# Side-chain changes in a nanobody against a cyanobacterial synthase

The target is an isopropylmalate/homocitrate/citramalate synthase from Cyanobacteriota, possibly just one domain of it.

Target sequence: MEKEDFLYPRSRYYGQVKPENLVFNANLQEFAQKVNLICNLETGGKITTIEAYEEIKALWKELKKSKNSLQIDQDSSEGDTGNT

Starting nanobody, numbered sequentially along the chain: EVQLVESGGGLVKPGGSLRLSCAASGFTLSTKGNAWFRQAPGKEREFVSAISSLGNTHYADSVKGRFTISRDNAKNSLYLQMNSLRAEDTAVYYCAASKRSPFLIVYAEYYDYWGQGTLVTVSS

Nothing here has been assayed: all structures and effects on binding are a model's predictions.

## Design 1: P102->V

Built into the starting nanobody, our first template, P102->V is predicted to loosen binding. The CDR3 proline rests against target K34 and L59. The valine variant has no reliable pose, so its contacts cannot explain the loss.

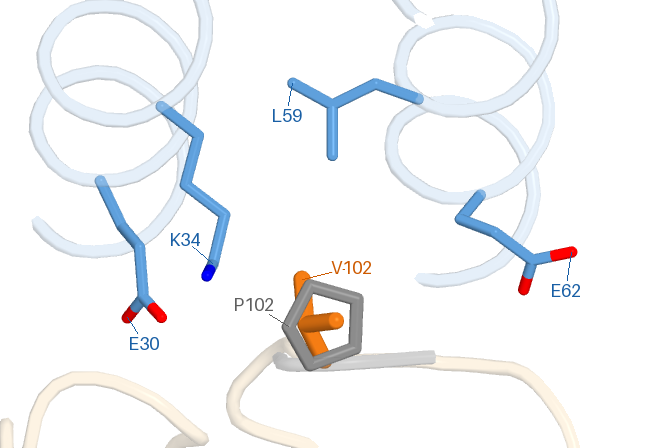
P102->V near target E30, K34, L59 and E62, with the old side chain gray, the new one orange and target residues blue. Throughout, dashed lines are the polar contacts of just the one model drawn; a bond that most other predictions lack is treated as absent in the text.

## Design 2: S52->Y

Introducing S52->Y sharply lowers predicted affinity. This small CDR2 serine hydrogen-bonds to target E30. With tyrosine, the model cannot place the binder confidently, perhaps because the ring needs more room than the site offers.

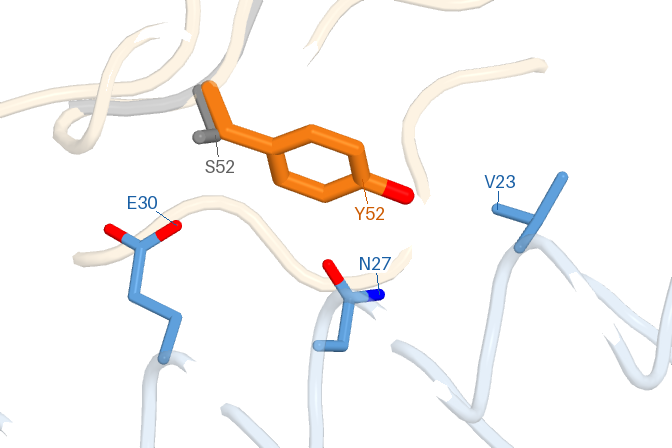
S52->Y laid onto the template's pose, near target V23, N27 and E30.

## Design 3: R100->S

R100->S makes the nanobody a more potent binder in the model. The CDR3 arginine only grazes target E62, whereas serine hydrogen-bonds to it. A short, well-placed hydroxyl seems more useful here than an opposite charge that scarcely engages.

Elsewhere, binder L54 gains contact with target K34 and binder P102 with target E62, while binder N56 leaves target A26. This design becomes the template.

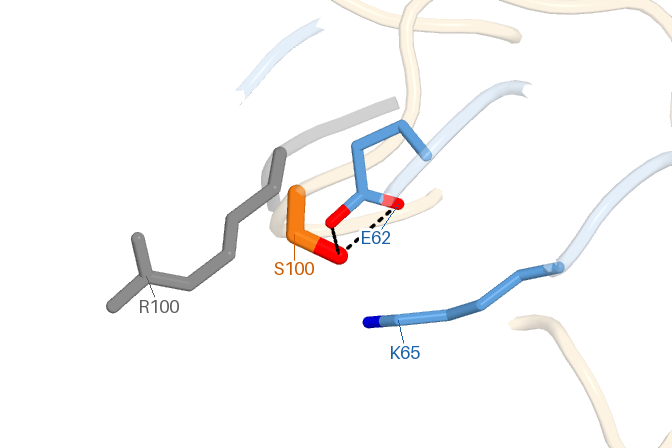
R100->S beside target E62 and K65.

## Design 4: S52->K

The S52->K form is predicted to grip the target far less tightly. Lysine could in principle replace serine's hydrogen bond to target E30 with a salt bridge, but no dependable pose emerges. As with tyrosine, size may be the obstacle.

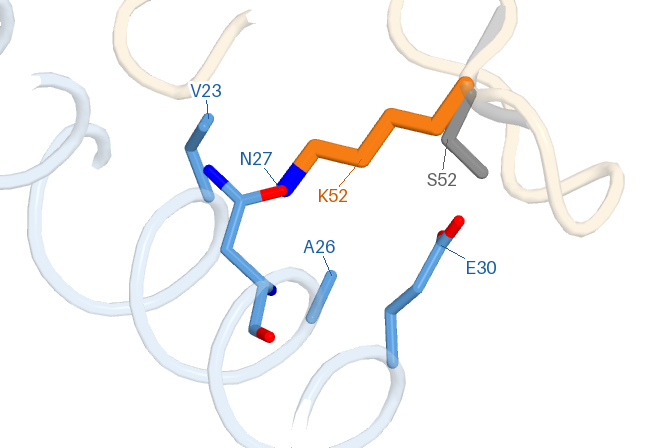
S52->K laid onto the template's pose, near target V23, A26, N27 and E30.

## Design 5: H58->F

With H58->F, the nanobody is expected to outperform the template. Both CDR2 rings lie against target V23, and the less polar phenylalanine plausibly suits that hydrophobic side chain better.

The contacts alone don't explain the gain: the pose shifts, and binder F103, L104 and V106 lose touch with target S66, V23 and L70, respectively. F58 joins S100 in the template.

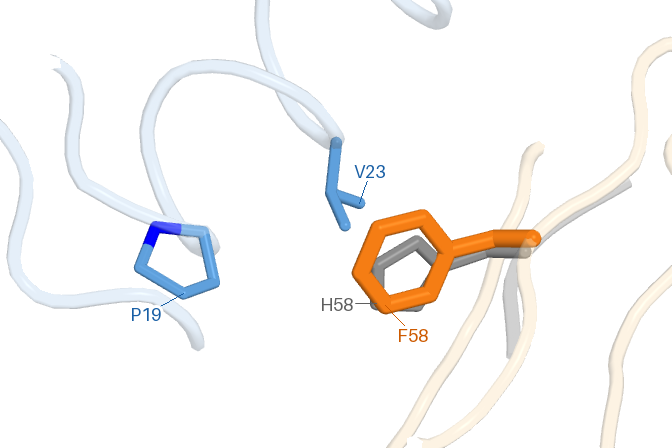
H58->F beside target P19 and V23.

## Design 6: L54->R

L54->R leaves a much weaker predicted binder. The CDR2 leucine sits against target E30, Q33 and K34 and makes a backbone hydrogen bond to E30. Arginine keeps most of this and adds a hydrogen bond to Q33, but loses K34. The pose moves, and binder S53 loses its backbone bond to target E30. Repulsion between arginine and the target's lysine may be responsible.

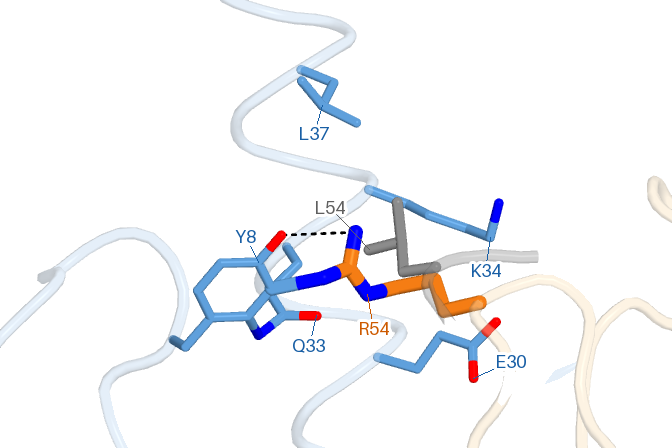
L54->R beside target E30, Q33, K34 and L37.

## Design 7: N56->I

Placed in the template, N56->I roughly preserves modelled binding. The CDR2 asparagine hydrogen-bonds to target E30, while isoleucine, in a shifted pose, merely brushes target A26 and E30. That bond appears dispensable, perhaps because other CDR2 residues also hold the glutamate. The template keeps N56.

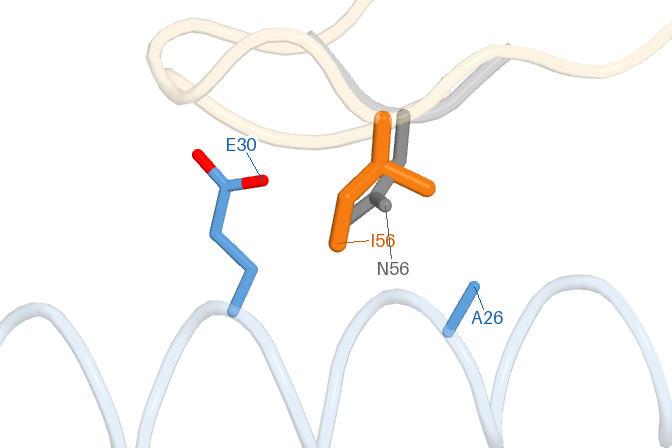
N56->I beside target A26 and E30.

## Design 8: P102->N

Introducing P102->N greatly reduces computed affinity. Proline nestles against target K34 and E62, and asparagine hydrogen-bonds to both. However, the pose shifts and binder S100 loses its own bond to target E62. The new polar contacts apparently cannot replace proline's ring, which restricts the backbone and may hold CDR3 in shape.

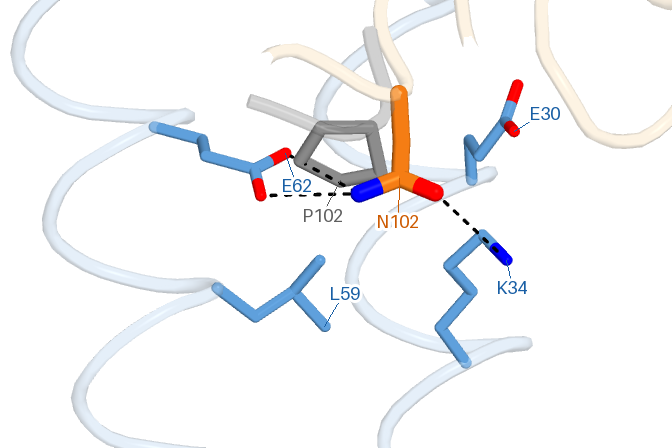
P102->N beside target E30, K34, L59 and E62.

## Design 9: S52->K

S52->K, now alongside F58, again renders the binder far less potent in the prediction. Serine's hydrogen bond to target E30 gives way to a complex the model cannot settle on, consistent with a cramped site.

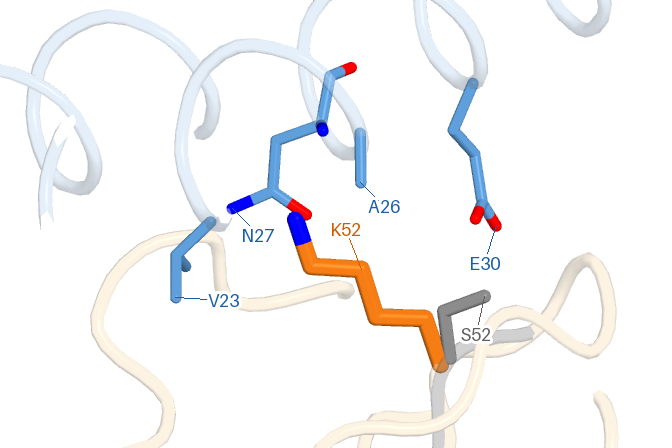
S52->K laid onto the template's pose, with target V23, A26, N27 and E30.

## Design 10: L54->K

The L54->K form is expected to hold the target much more loosely. Leucine lies along target E30, Q33 and K34, whereas lysine yields no trustworthy pose. Together with arginine, this suggests that long, positive side chains are unwelcome near target K34.

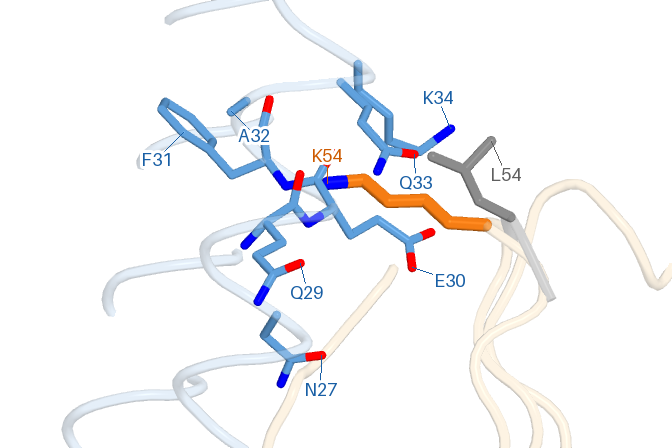
L54->K laid onto the template's pose, near target residues including E30, Q33 and K34.

## Design 11: V106->I

With V106->I, the nanobody is predicted to bind better than the template. The CDR3 valine touches only target V23 in the template. Isoleucine, one carbon larger, also reaches target L70, and bridging the two hydrophobic residues probably helps. As the pose adjusts, binder Y107 trades its contact with target S69 for a hydrogen bond to target E20. I106 is carried forward.

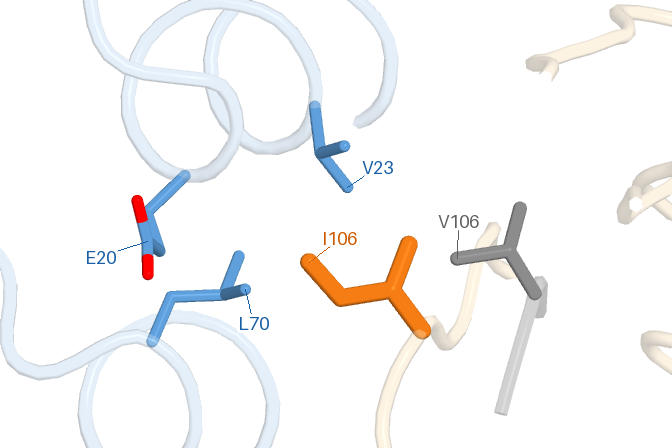
V106->I beside target E20, V23 and L70.

## Design 12: L54->G

L54->G leaves an about equally good binder in the model. Glycine gives up leucine's packing against target E30, Q33 and K34 but keeps the backbone bond to E30. Binder S53 loses its backbone bond to that glutamate, while binder F58 picks up target L22.

Since removing the side chain costs so little, arginine and lysine probably suffer from what they add. The template retains L54.

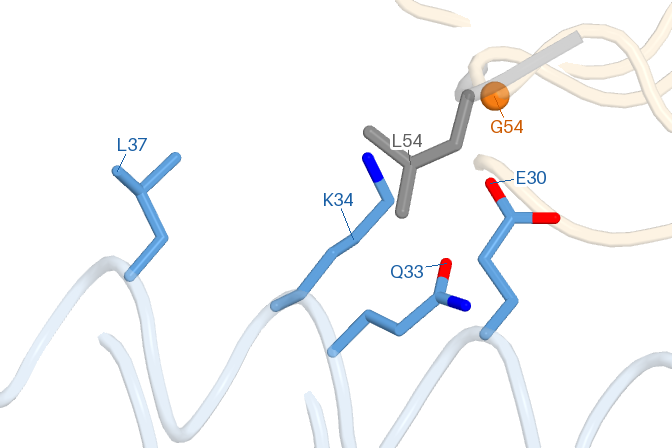
L54->G beside target E30, Q33, K34 and L37.

## Design 13: I106->F

Built into the template, I106->F loosens predicted binding severely. Phenylalanine touches target V23 and L70, as isoleucine does, and binder Y107 regains target S69, so the contacts offer no clear cause. A broad, flat ring may fit this spot less well than a branched aliphatic chain.

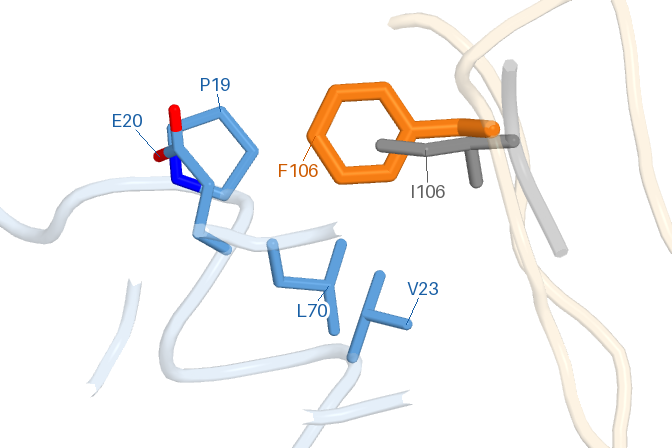
I106->F beside target P19, E20, V23 and L70.

## Design 14: P102->I

Introducing P102->I causes a large drop in computed affinity. Isoleucine keeps proline's contacts with target K34 and L59 but loses E62. Binder S53 and S100 also lose their hydrogen bonds to target K34 and E62, respectively, and binder F103 comes away from target L59. Hydrophobic bulk seems a poor substitute for proline's shape.

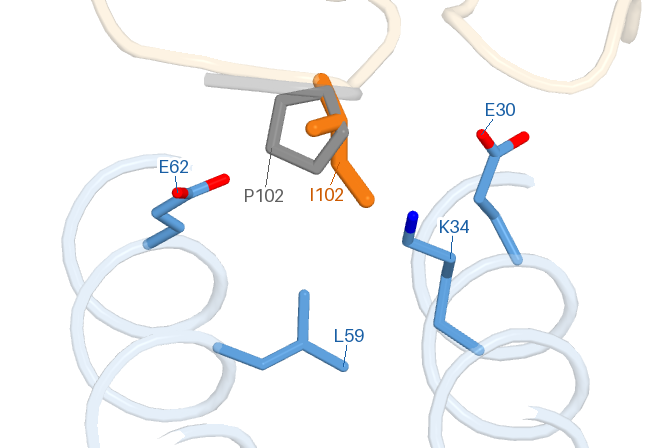
P102->I beside target E30, K34, L59 and E62.

## Design 15: P102->A

P102->A is predicted to make the binder much less potent. Alanine forms a backbone hydrogen bond to target E62 but lacks proline's packing against K34, L59 and E62. Binder S100 again loses its bond to target E62, and binder S53 its backbone bond to target E30. Small, polar and branched replacements all fall short, which points to the ring itself.

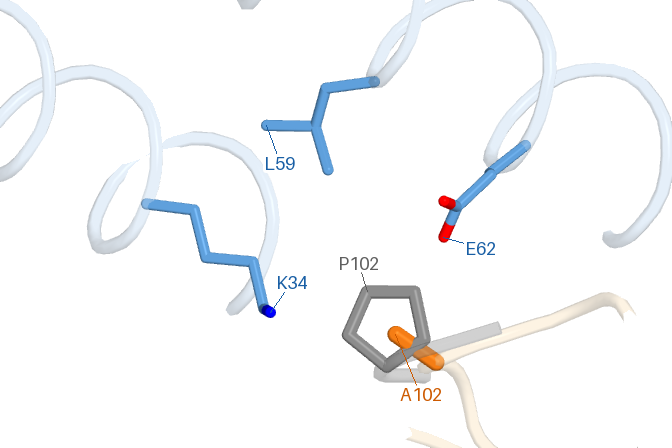
P102->A beside target K34, L59 and E62.

## Design 16: L104->F

The L104->F form grips far less tightly in the model. This CDR3 position keeps its backbone hydrogen bond to target N27, and the ring adds contact with target A26 and N27. Those additions don't account for the drop, though aromatic bulk may be awkward so close to the helix.

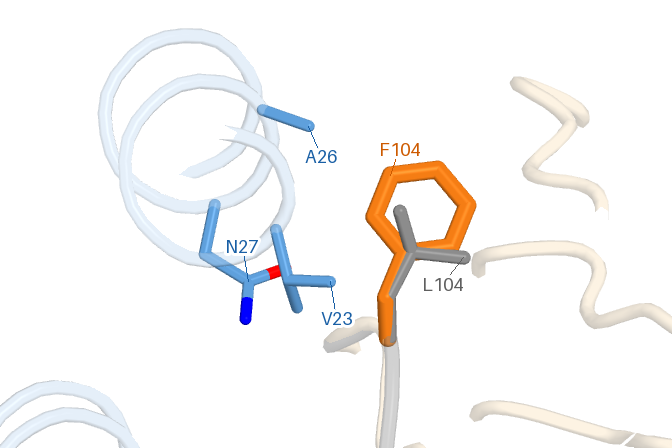
L104->F beside target V23, A26 and N27.

## Design 17: L104->I

With L104->I, the nanobody is expected to roughly match the template. Isoleucine preserves the backbone bond to target N27 and adds contact with target V23, while binder Y107 regains target S69. A leucine-sized side chain seems sufficient, and L104 stays.

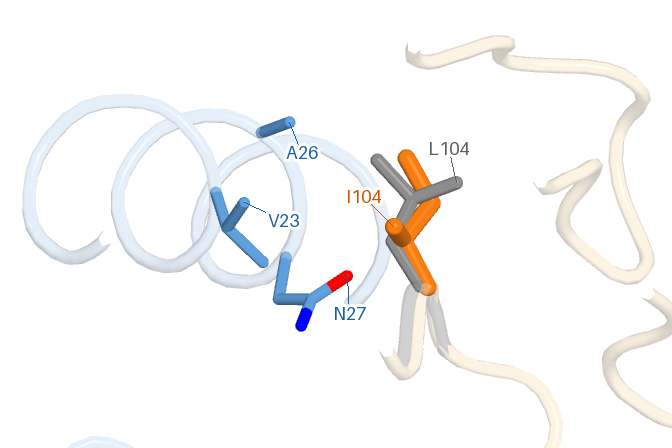
L104->I beside target V23, A26 and N27.

## The final design: R100->S/H58->F/V106->I

Design 11 is the best of the series. It has a confidently modelled interface and is predicted to bind far better than the starting nanobody.

Final sequence: EVQLVESGGGLVKPGGSLRLSCAASGFTLSTKGNAWFRQAPGKEREFVSAISSLGNTFYADSVKGRFTISRDNAKNSLYLQMNSLRAEDTAVYYCAASKSSPFLIIYAEYYDYWGQGTLVTVSS

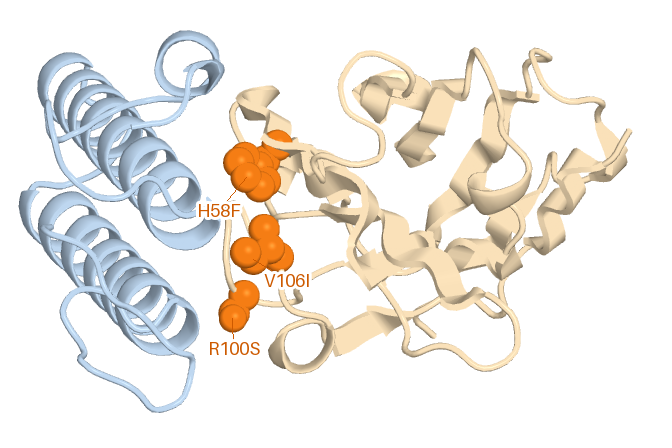
The final complex, with the target pale blue, the binder pale orange and the side chains from R100->S/H58->F/V106->I as orange spheres.

## What this target wants from a binder

The predictions favor a CDR2 that surrounds target E30 with hydrogen bonds, from binder S52 and N56 and through backbone bonds at S53 and L54. Position 52 does best as a small serine, while 54 tolerates glycine and 56 tolerates isoleucine. At 58, phenylalanine is preferred to histidine against target P19 and V23.

In CDR3, they favor serine at 100 to bond with target E62, proline at 102 against target K34, L59 and E62, leucine or isoleucine at 104, and isoleucine at 106 to span target V23 and L70. Binder F103 lies among target N27, E30, F31, L59, E62 and L63 and looks central, although no design tests it.

The modelled results argue against replacing P102, putting large side chains at 52, adding positive charge at 54, or using phenylalanine at 104 or 106. Extra contacts alone do not ensure better predicted binding: the side chain's fit to these helices appears to matter more.